A phenylalanine on a strand, with leucine and isoleucine side chains nearby, marks the site studied here on a dirigent protein from Populus. The site combines greasy strand surfaces with loops carrying small polar and charged residues. The binder is a nanobody, numbered sequentially along its chain rather than by an antibody scheme. All complexes here are computer models, and every binding outcome is a prediction drawn from them, not a measurement.

Target sequence: MAQPLHHYVLPLLLLALSFKATSTSTHNSHGLKSLHFTLYQQEAINKTVYLIVKGVTGPDVSPSASPFGSLFVNQDLLTISPNSSSKVVGVAEGVAITSSLDGLTNIVMEKITLELKHYKGSVSVLGTAHNIEVFDLPVVGGTGDFMFVQGYIKPSLVTFENPNIVYKIEFHLYWPSYVANHFSHSDRSSTLNGV

Starting nanobody: QVQLQESGGGLVQAGGSLRVSCAASGRNSSRYFYAWFRQAPGKEREFLAAMIGRDITGYGDSVRGRFTISRDYAKNSVDLQLDGLRPEDTAVYYCAASLGFFALLAFGEAAYWGQGTQVTVSS

Folding the sequences together gives this model.
């Protein structure tokens, strides 16, 4: 009996989610709650992400990356592993616009709808993606079980097989102290969903 | 700024092999993403292969399994091995460099392009 993916991958994923949720309990004396997990965003050029507006070019404009004002729109599935056939647990819907004249940075707005084992709702980000530097996207809020959420996500490239791109998305989510004692997860989840 | 020089093009029989090279030089050339494209007369430029860091490579559908992209650190070059060549592979082969992998991969926008090397595959 060999279950390499069943035996090690599934417990590791559940263990990682449990550890991050357990870390929330270590902050209970200050009312802090945190949730840390990793998902994978499945993107396909000209299938789930499109260039809608090509940005500015000209004799005095020589961007190092994408042209200034280039507009991209996406709707991508989120899966529990890099394999695109793994369980789908969310959808990222977003826009990016190249916002620097040198083409290196983009303003990103993205709503991430999530249906996890114990959390259902959405997380929204608004921030700057950099084409070559490591970056975080700040969490500006959430809905449902993510009401009042703060924190950041950290995207990074995993694979590219044209047209398919897989991003690793690390979620680092935190709730302010005034939320932790007001909403018990076991007793008050319906209150968050009622918004 | 980065300067790109392609080499290794030529005439080859169908079924044959050829290796094209892209020598990259200039300040911060190691920070760029590199890709190979080709363009036949009257056709749009076609993505062939890209290197996205040390371990990530990607290929276009028409060449997957036949072409191999690699880095030669001794020569500071990005090479494309062309195997199983067909007359339809006849084109000018271009090396491209960009600081933005998505713009390069999605719509072929690059900060720097080489002048190209001609590959001709005879039947």
């Amino acid at each position: 009996m060999a279950q390499p993916l069943h035996h090690y991958v599934l417990p590791l994923l559940l263990l990682a989610l449990s550890f991050k949720a357990t870390s929330t309990s270590t902050h209970n004396s200050h009312g802090l709650k945190s949730l840390h997990f990793t998902l994978y965003q499945q993107e396909a050029i000209n299938k789930t992400v499109y260039l809608i507006v090509k940005g500015v070019t000209g004799p005095d404009v020589s961007p190092s990356a994408s042209p200034f004002g280039s507009l991209f729109v996406n709707q991508d599935l989120l899966t529990i592993s890099p394999n695109s056939s793994s369980k789908v647990v969310g959808v990222a819907e977003g826009v990016a616009i190249t916002s620097s004249l040198d083409g290196l940075t983009n303003i990103v707005m993205e709503k991430i709808t999530l249906e996890l084992k114990h959390y259902k709702g959405s997380v929204s980000v608004l921030g700057t993606a950099h084409n070559i530097e490591v970056f975080d996207l700040p969490v500006v809020g959430g809905t449902g079980d993510f009401m009042f959420v703060q924190g950041y996500i950290k995207p990074s490239l995993v694979t590219f097989e044209n047209p398919n791109i897989v991003y690793k998305i690390e979620f680092h989510l935190y709730w302010p102290s005034y939320v932790a004692n007001h909403f018990s997860h076991s007793d008050r989840s319906s209150t968050l969903n009622g918004v | 700024q980065v300067q790109l020089q392609e080499s290794g093009g030529g005439l080859v029989q169908a079924g044959g092999s050829l290796r094209v090279s892209c020598a990259a030089s200039g300040r911060n050339s190691s920070r760029y993403f590199y890709a190979w494209f080709r363009q036949a007369p009257g056709k749009e430029r076609e993505f062939l292969a890209a290197m996205i860091g040390r371990d990530i490579t990607g290929y276009g559908d028409s060449v997957r399994g036949r072409f191999t992209i690699s880095r030669d650190y001794a020569k500071n070059s990005v090479d494309l091995q062309l195997d199983g060549l067909r007359p339809e592979d006849t084109a000018v082969y271009y090396c491209a460099a960009s600081l933005g992998f998505f713009a390069l991969l999605a719509f072929g926008e690059a900060a720097y392009w080489g002048q190209g090397t001609q590959v001709t595959v005879s039947s």

In the starting model, the binder's CDR3 supplies most of the contacts. Its Leu99 lies against the target's Ser64, Leu104 and Ile132, and its Phe102 against Val49, Phe72 and Ile165. That strand phenylalanine, target Phe160, meets the binder's Phe47, Ile52 and Leu105. Each variant edits the binder and is compared with the template, the best design so far.

## Variant 1: position 101

Following the edit of Phe101 to Ser in CDR3, the target is predicted to be bound far worse than by the template. The phenylalanine rests on the target's Leu157, whereas with serine the model finds no reliable binding arrangement. A small hydroxyl side chain probably cannot cover this greasy stretch of strand. The starting design remains the template.

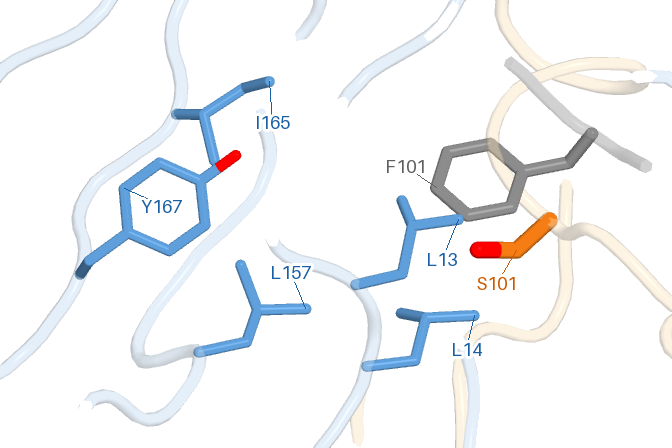
Phe101 to Ser near target Leu157, Ile165 and Tyr167, with the old side chain gray, the new one orange and target residues blue. Here and below, any dashes link polar atoms that lie close in one sampled model; some don't hold up in repeat predictions, and the text doesn't count them.

## Variant 2: position 107

Once Phe107 in CDR3 is changed to Asn, the binder is expected to bind much more loosely. The ring lies against the target's Leu51 and Phe72, and without it the complex cannot be placed with confidence. Asparagine is smaller and prefers hydrogen-bonding partners, which those side chains do not offer, so lost hydrophobic contact is the likely cause. The edit is dropped.

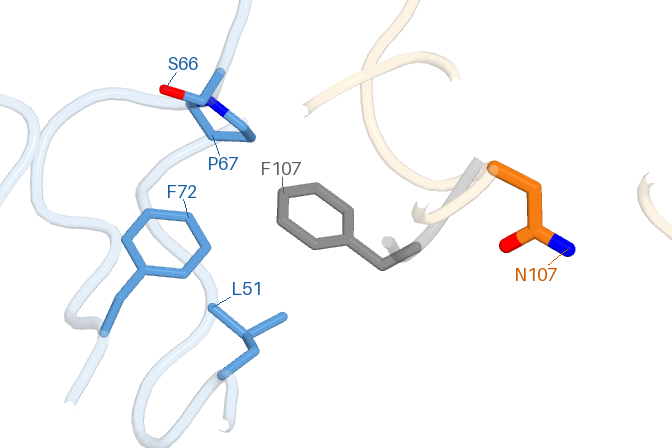
Phe107 to Asn, laid onto the earlier design's pose, with target Leu51, Ser66, Pro67 and Phe72.

## Variant 3: position 103

With Ala103 to Val in CDR3, the modeled binder holds the target more firmly. Both residues touch the target's Ser66, while binder Phe107 loses its contact with target Phe72. Valine's extra methyl groups may fill the space beside the loop a little better, but the contacts do not really explain the gain. This variant becomes the template.

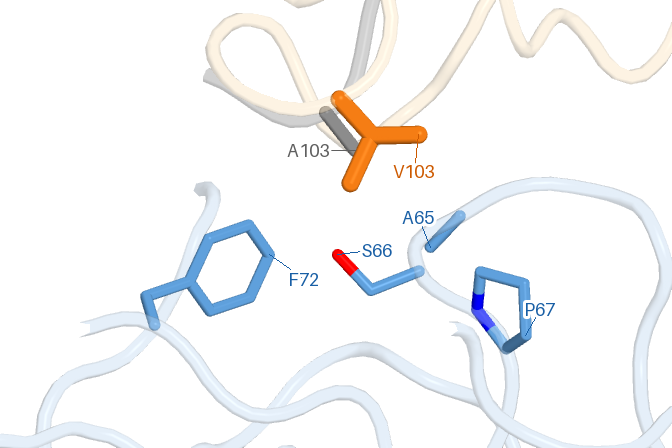
Ala103 to Val beside target Ala65, Ser66, Pro67 and Phe72.

## Variant 4: position 101

Following Phe101 to Leu, the target is predicted to be bound better than by the template. In this template the phenylalanine only grazes the target's Tyr167, but leucine settles against Leu157, Phe160 and Ile165. The binder shifts: its Ile56 reaches target Phe160 and its Gly100 forms a backbone hydrogen bond with target Ser64, while its Phe47 leaves Phe160.

Taken with the serine result, this suggests that position 101 needs a hydrophobic side chain, and that a flexible, branched one fits better than a flat ring. Leu101 is carried forward.

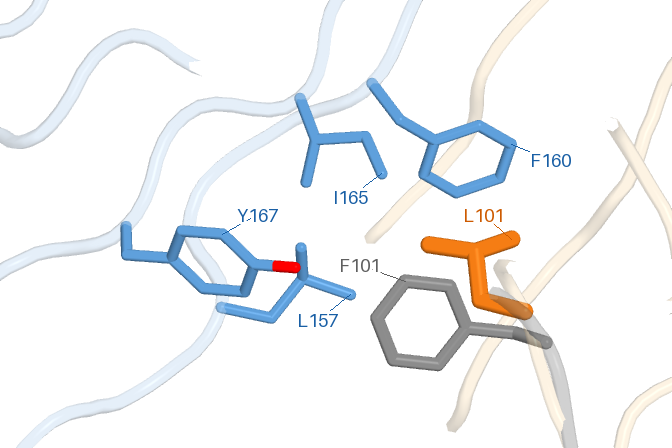
Phe101 to Leu among target Leu157, Phe160, Ile165 and Tyr167.

## Variant 5: position 58

Once Gly58 in CDR2 becomes Ser, the computed binding is far looser. Glycine only brushes the target's Phe160, and serine adds a hydrogen bond to that residue's backbone. However, the binder moves, taking its Ala50 off Phe160 and its Ile56 off both Leu157 and Phe160. The new bond apparently costs more in hydrophobic contact than it returns. Gly58 stays.

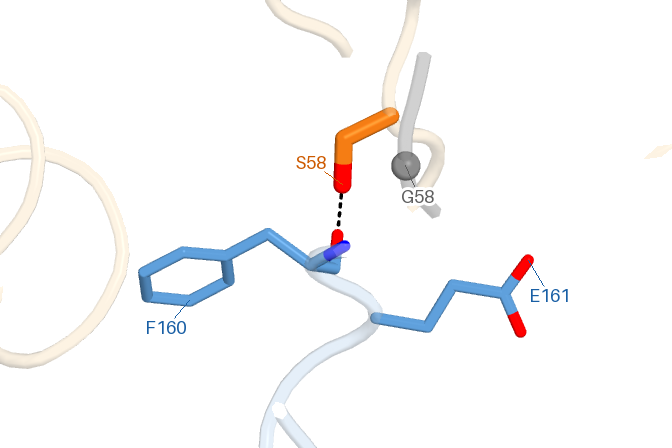
Gly58 to Ser next to target Phe160 and Glu161.

## Variant 6: positions 103 and 110

With Val103 to Arg and Ala110 to Gly, both in CDR3, the binder is predicted to hold the target less firmly. Valine lightly touches the target's Pro63, Ala65 and Ser66, while arginine stretches along Ser66 and Pro67 and hydrogen bonds to Ser70. Glycine gives up alanine's faint contact with target Ser64.

The binder also shifts, and its Ala50 and Ile56 again leave target Phe160. That displacement, a charge near greasy residues or a floppier loop could each contribute, and the two edits cannot be separated. Neither is kept.

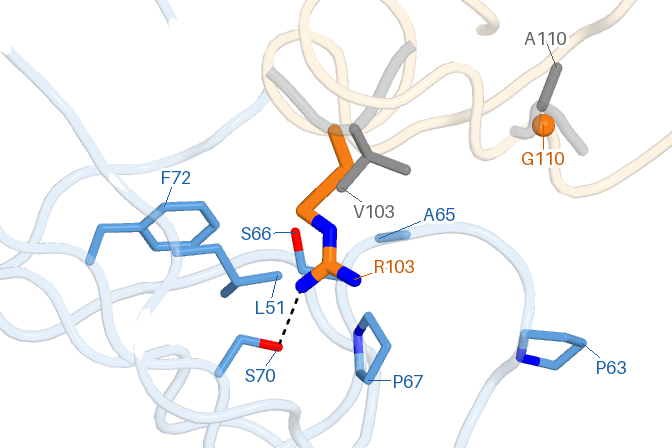
Val103 to Arg and Ala110 to Gly, with target Leu51, Pro63, Ala65, Ser66, Pro67, Ser70 and Phe72.

## Variant 7: position 53

Following Gly53 to Asn in CDR2, the target is expected to be bound far worse than by the template. Neither residue makes a lasting contact with the target, so any effect is presumably indirect. The binder settles differently, with its Ala50, Ile56 and Leu101 losing target Phe160 as its Phe47 and Leu105 gain it. In this template, CDR2 may not accommodate the added side chain without rearranging. The edit is set aside.

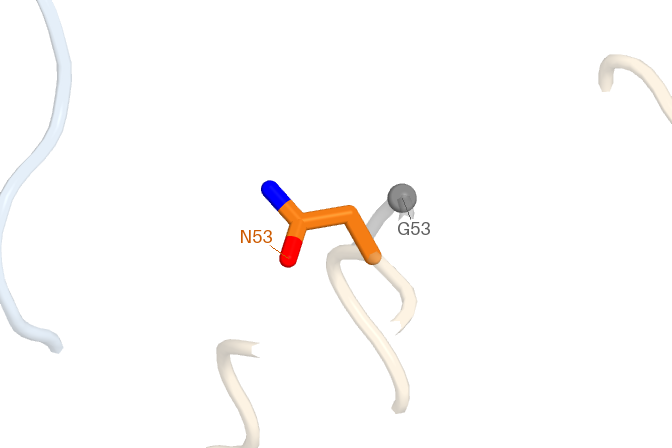
Gly53 to Asn, with no target residue close enough to be drawn.

## Variant 8: positions 52 and 100

Once Ile52 to Thr in CDR2 and Gly100 to Ser in CDR3 are adopted, the binder is predicted to bind more tightly. Isoleucine leans on the target's Phe160, whereas threonine only skims Leu157 and Phe160. Position 100 trades its backbone hydrogen bond with target Ser64 for contact with Ala65 and a hydrogen bond to Ser66.

Binder Leu99 also closes onto target Ser64 and Ala65, and binder Phe33 reaches target Ile132. A small polar residue plausibly suits the serine-rich loop, though neither edit can take the credit alone. Both enter the template.

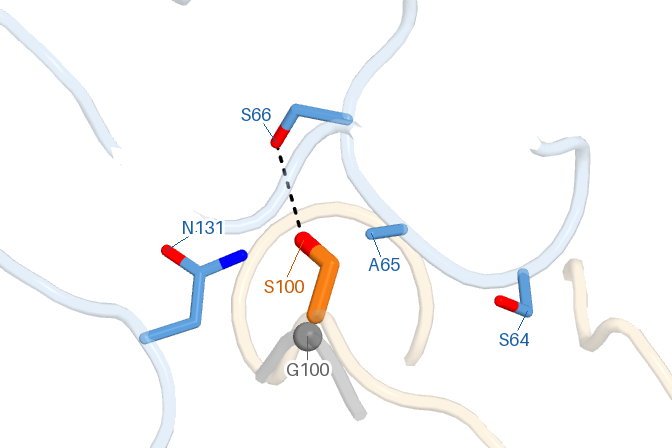
Gly100 to Ser with target Ser64, Ala65, Ser66 and Asn131.

## Variant 9: positions 53 and 103

With Gly53 to Asn and Val103 to Trp, the modeled binder holds the target more firmly. Asn53 now hydrogen bonds to the backbone of the target's Ile132, where glycine had no partner. Valine scarcely reaches target Ser66, but tryptophan spreads over Leu51, Lys54, Ser66, Pro67 and Phe72 and hydrogen bonds to Ser66. Binder Arg31 exchanges its salt bridge with target Glu133 for contact with Ile132, and binder Ser100 loses its bond to Ser66.

Asn53 fared badly in variant 7, so its effect seems to depend on its surroundings, perhaps the smaller Thr52 next door. The gain belongs to the pair, and both edits are carried forward.

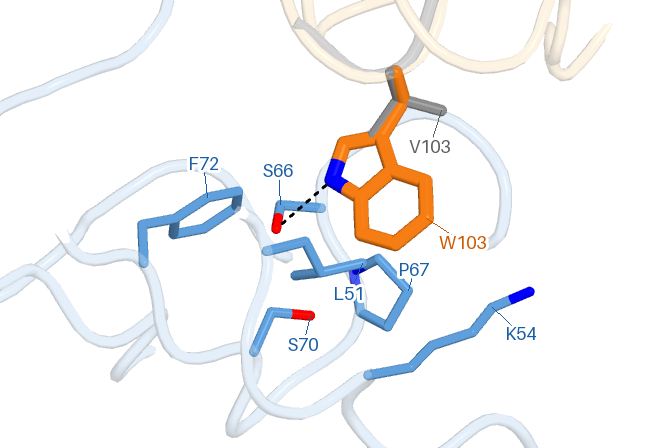
Val103 to Trp among target Leu51, Lys54, Ser66, Pro67, Ser70 and Phe72.

## Variant 10: positions 56 and 109

Following Ile56 to Val in CDR2 and Glu109 to Asp in CDR3, the target is predicted to be bound about as well as by the template. Valine keeps isoleucine's contacts with the target's Leu157 and Phe160. The shorter aspartate loses the salt bridge to target Lys54, while binder Tyr59 gains a backbone hydrogen bond with Phe160. These differences may be minor or may cancel. The template is unchanged.

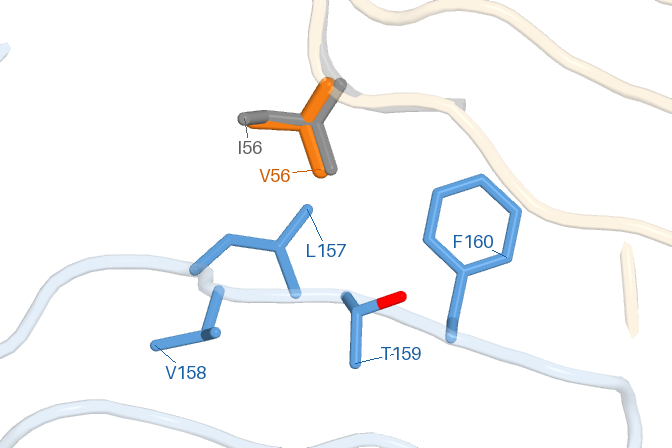
Ile56 to Val beside target Leu157, Val158, Thr159 and Phe160.

## Variant 11: positions 103 and 109

Once Trp103 to Pro and Glu109 to Asp are introduced, the binder is expected to bind more loosely. Proline replaces tryptophan's broad footprint with contacts to the target's Ala65 and Ser66, and aspartate again misses Lys54. Binder Leu99 loses its backbone bond to target Ser64 and its contacts with Ser64 and Ala65. Proline restricts the backbone and lacks an amide hydrogen, so it may distort this part of CDR3. Neither edit is kept.

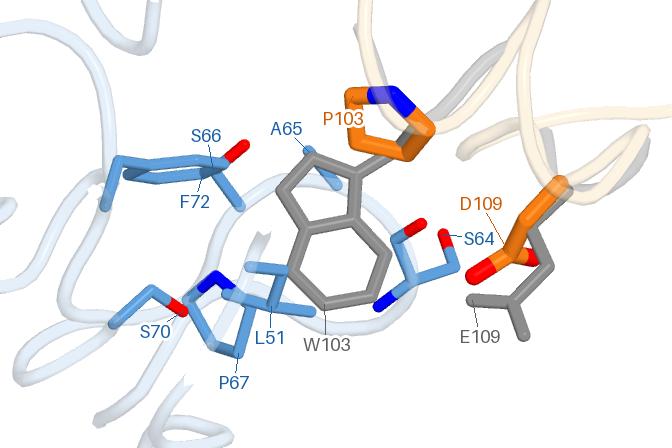
Trp103 to Pro and Glu109 to Asp, with target Leu51, Ser64, Ala65, Ser66, Pro67, Ser70 and Phe72.

## Variant 12: positions 56 and 103

With Ile56 to Val and Trp103 to Val, the binder is predicted to hold the target about as firmly. Val56 still covers the target's Leu157 and Phe160, while Val103 retains only a light touch on Ser66. Tryptophan's many contacts therefore seem to add less than their extent suggests, which cautions against crediting it for variant 9. The template stands.

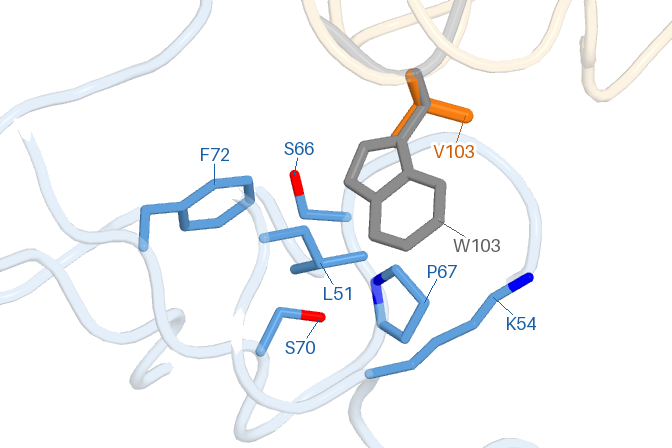
Trp103 to Val with target Leu51, Lys54, Ser66, Pro67, Ser70 and Phe72.

## Variant 13: position 34

Following Tyr34 to Met in CDR1, computed binding stays about level with the template. Neither side chain engages the target steadily, which probably explains the tolerance. Binder Arg31 regains its salt bridge with target Glu133, without evident benefit. Tyr34 is retained.

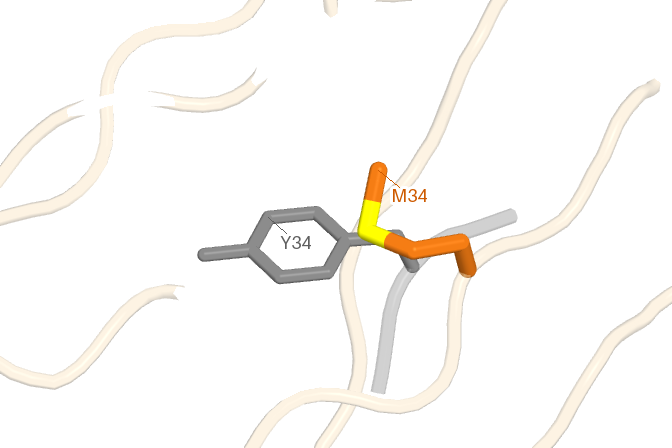
Tyr34 to Met, with no target residue near enough to be drawn.

## Variant 14: position 56

Once Ile56 to Val is made alone, the binder is predicted to bind much as before. Both branched side chains lie against the target's Leu157 and Phe160, so isoleucine's extra carbon looks dispensable. This also makes it unlikely that Val56 masked a large cost of losing tryptophan in variant 12. Ile56 stays.

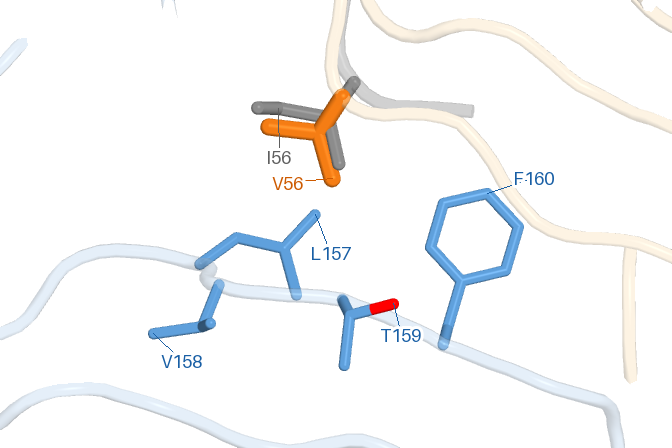
Ile56 to Val against target Leu157, Val158, Thr159 and Phe160.

## Variant 15: positions 32 and 105

With Tyr32 to Val in CDR1 and Leu105 to Asn in CDR3, the modeled binder holds the target far less firmly. Position 32 loses a glancing contact with the target's Ser64. Leu105 nestles among target Ile45, Phe160, Asn162 and Ile165. Asparagine keeps Ile45 and Asn162 and adds a hydrogen bond to the latter, but gives up Phe160 and Ile165. Binder Arg31 and Asn53 also lose target Ile132.

A polar amide in this greasy spot is a plausible cause, although the CDR1 edit may share responsibility. Both edits are dropped.

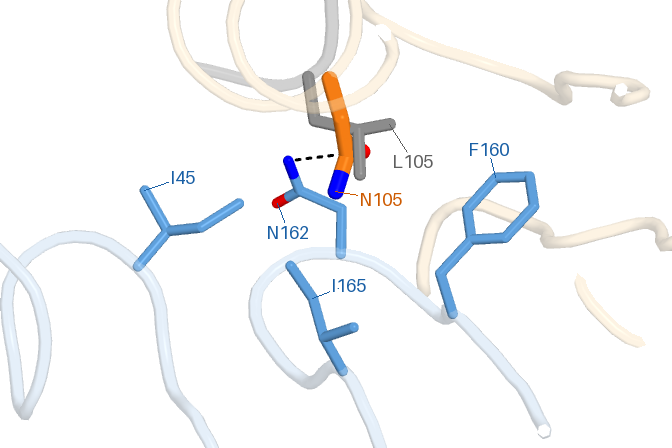
Leu105 to Asn among target Ile45, Phe160, Asn162 and Ile165.

## Variant 16: position 109

Following Glu109 to Asp alone, the target is expected to be bound about as well as by the template. The salt bridge to the target's Lys54 disappears at no clear cost, perhaps because water competes well for these charges. This points to proline as the likelier cause of the loss in variant 11. Glu109 remains.

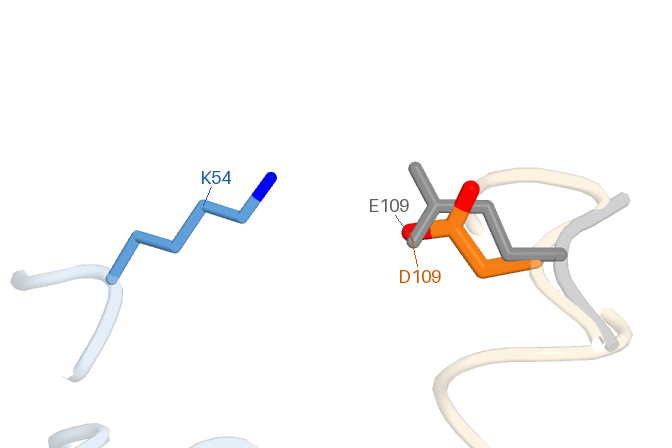
Glu109 to Asp near target Lys54.

## The resulting design

The best design is variant 9, which differs from the start by Ile52 to Thr, Gly53 to Asn, Gly100 to Ser, Phe101 to Leu and Ala103 to Trp. It is predicted to bind far better than the starting nanobody, and its interface is modeled with confidence.

Final sequence: QVQLQESGGGLVQAGGSLRVSCAASGRNSSRYFYAWFRQAPGKEREFLAAMTNRDITGYGDSVRGRFTISRDYAKNSVDLQLDGLRPEDTAVYYCAASLSLFWLLAFGEAAYWGQGTQVTVSS

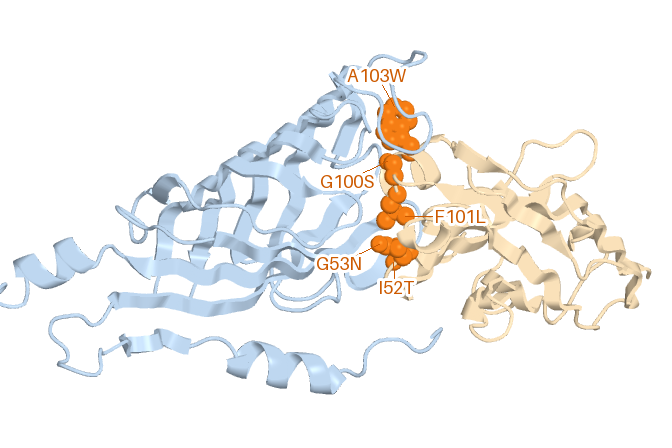
The whole final complex, with the target pale blue, the binder pale orange and side chains that differ from the start as orange spheres.

## What this target wants

The predictions favor hydrophobic cover for the target's Leu157, Phe160 and Ile165. On the binder, that means leucine at 101, isoleucine or valine at 56, and probably leucine at 105. Near the target's Leu51 and Phe72, they favor keeping binder Phe107. Binder Leu99 and Phe102 also make broad contacts, though neither was varied.

Along the target's loop from Ser64 to Pro67, binder position 103 does about equally well with valine or tryptophan. Binder Ser100 and Thr52 are favored as a pair, and Asn53 appears in a better design only once they are present. The salt bridges to target Lys54 and Glu133 appear optional.

The models argue against small polar replacements for the binder's hydrophobic residues at 101, 107 and probably 105, against serine at 58, and probably against proline at 103. Arginine at 103 is doubtful, having been tried only with another edit. Above all, they disfavor gaining a hydrogen bond at the expense of hydrophobic contact around the target's Phe160.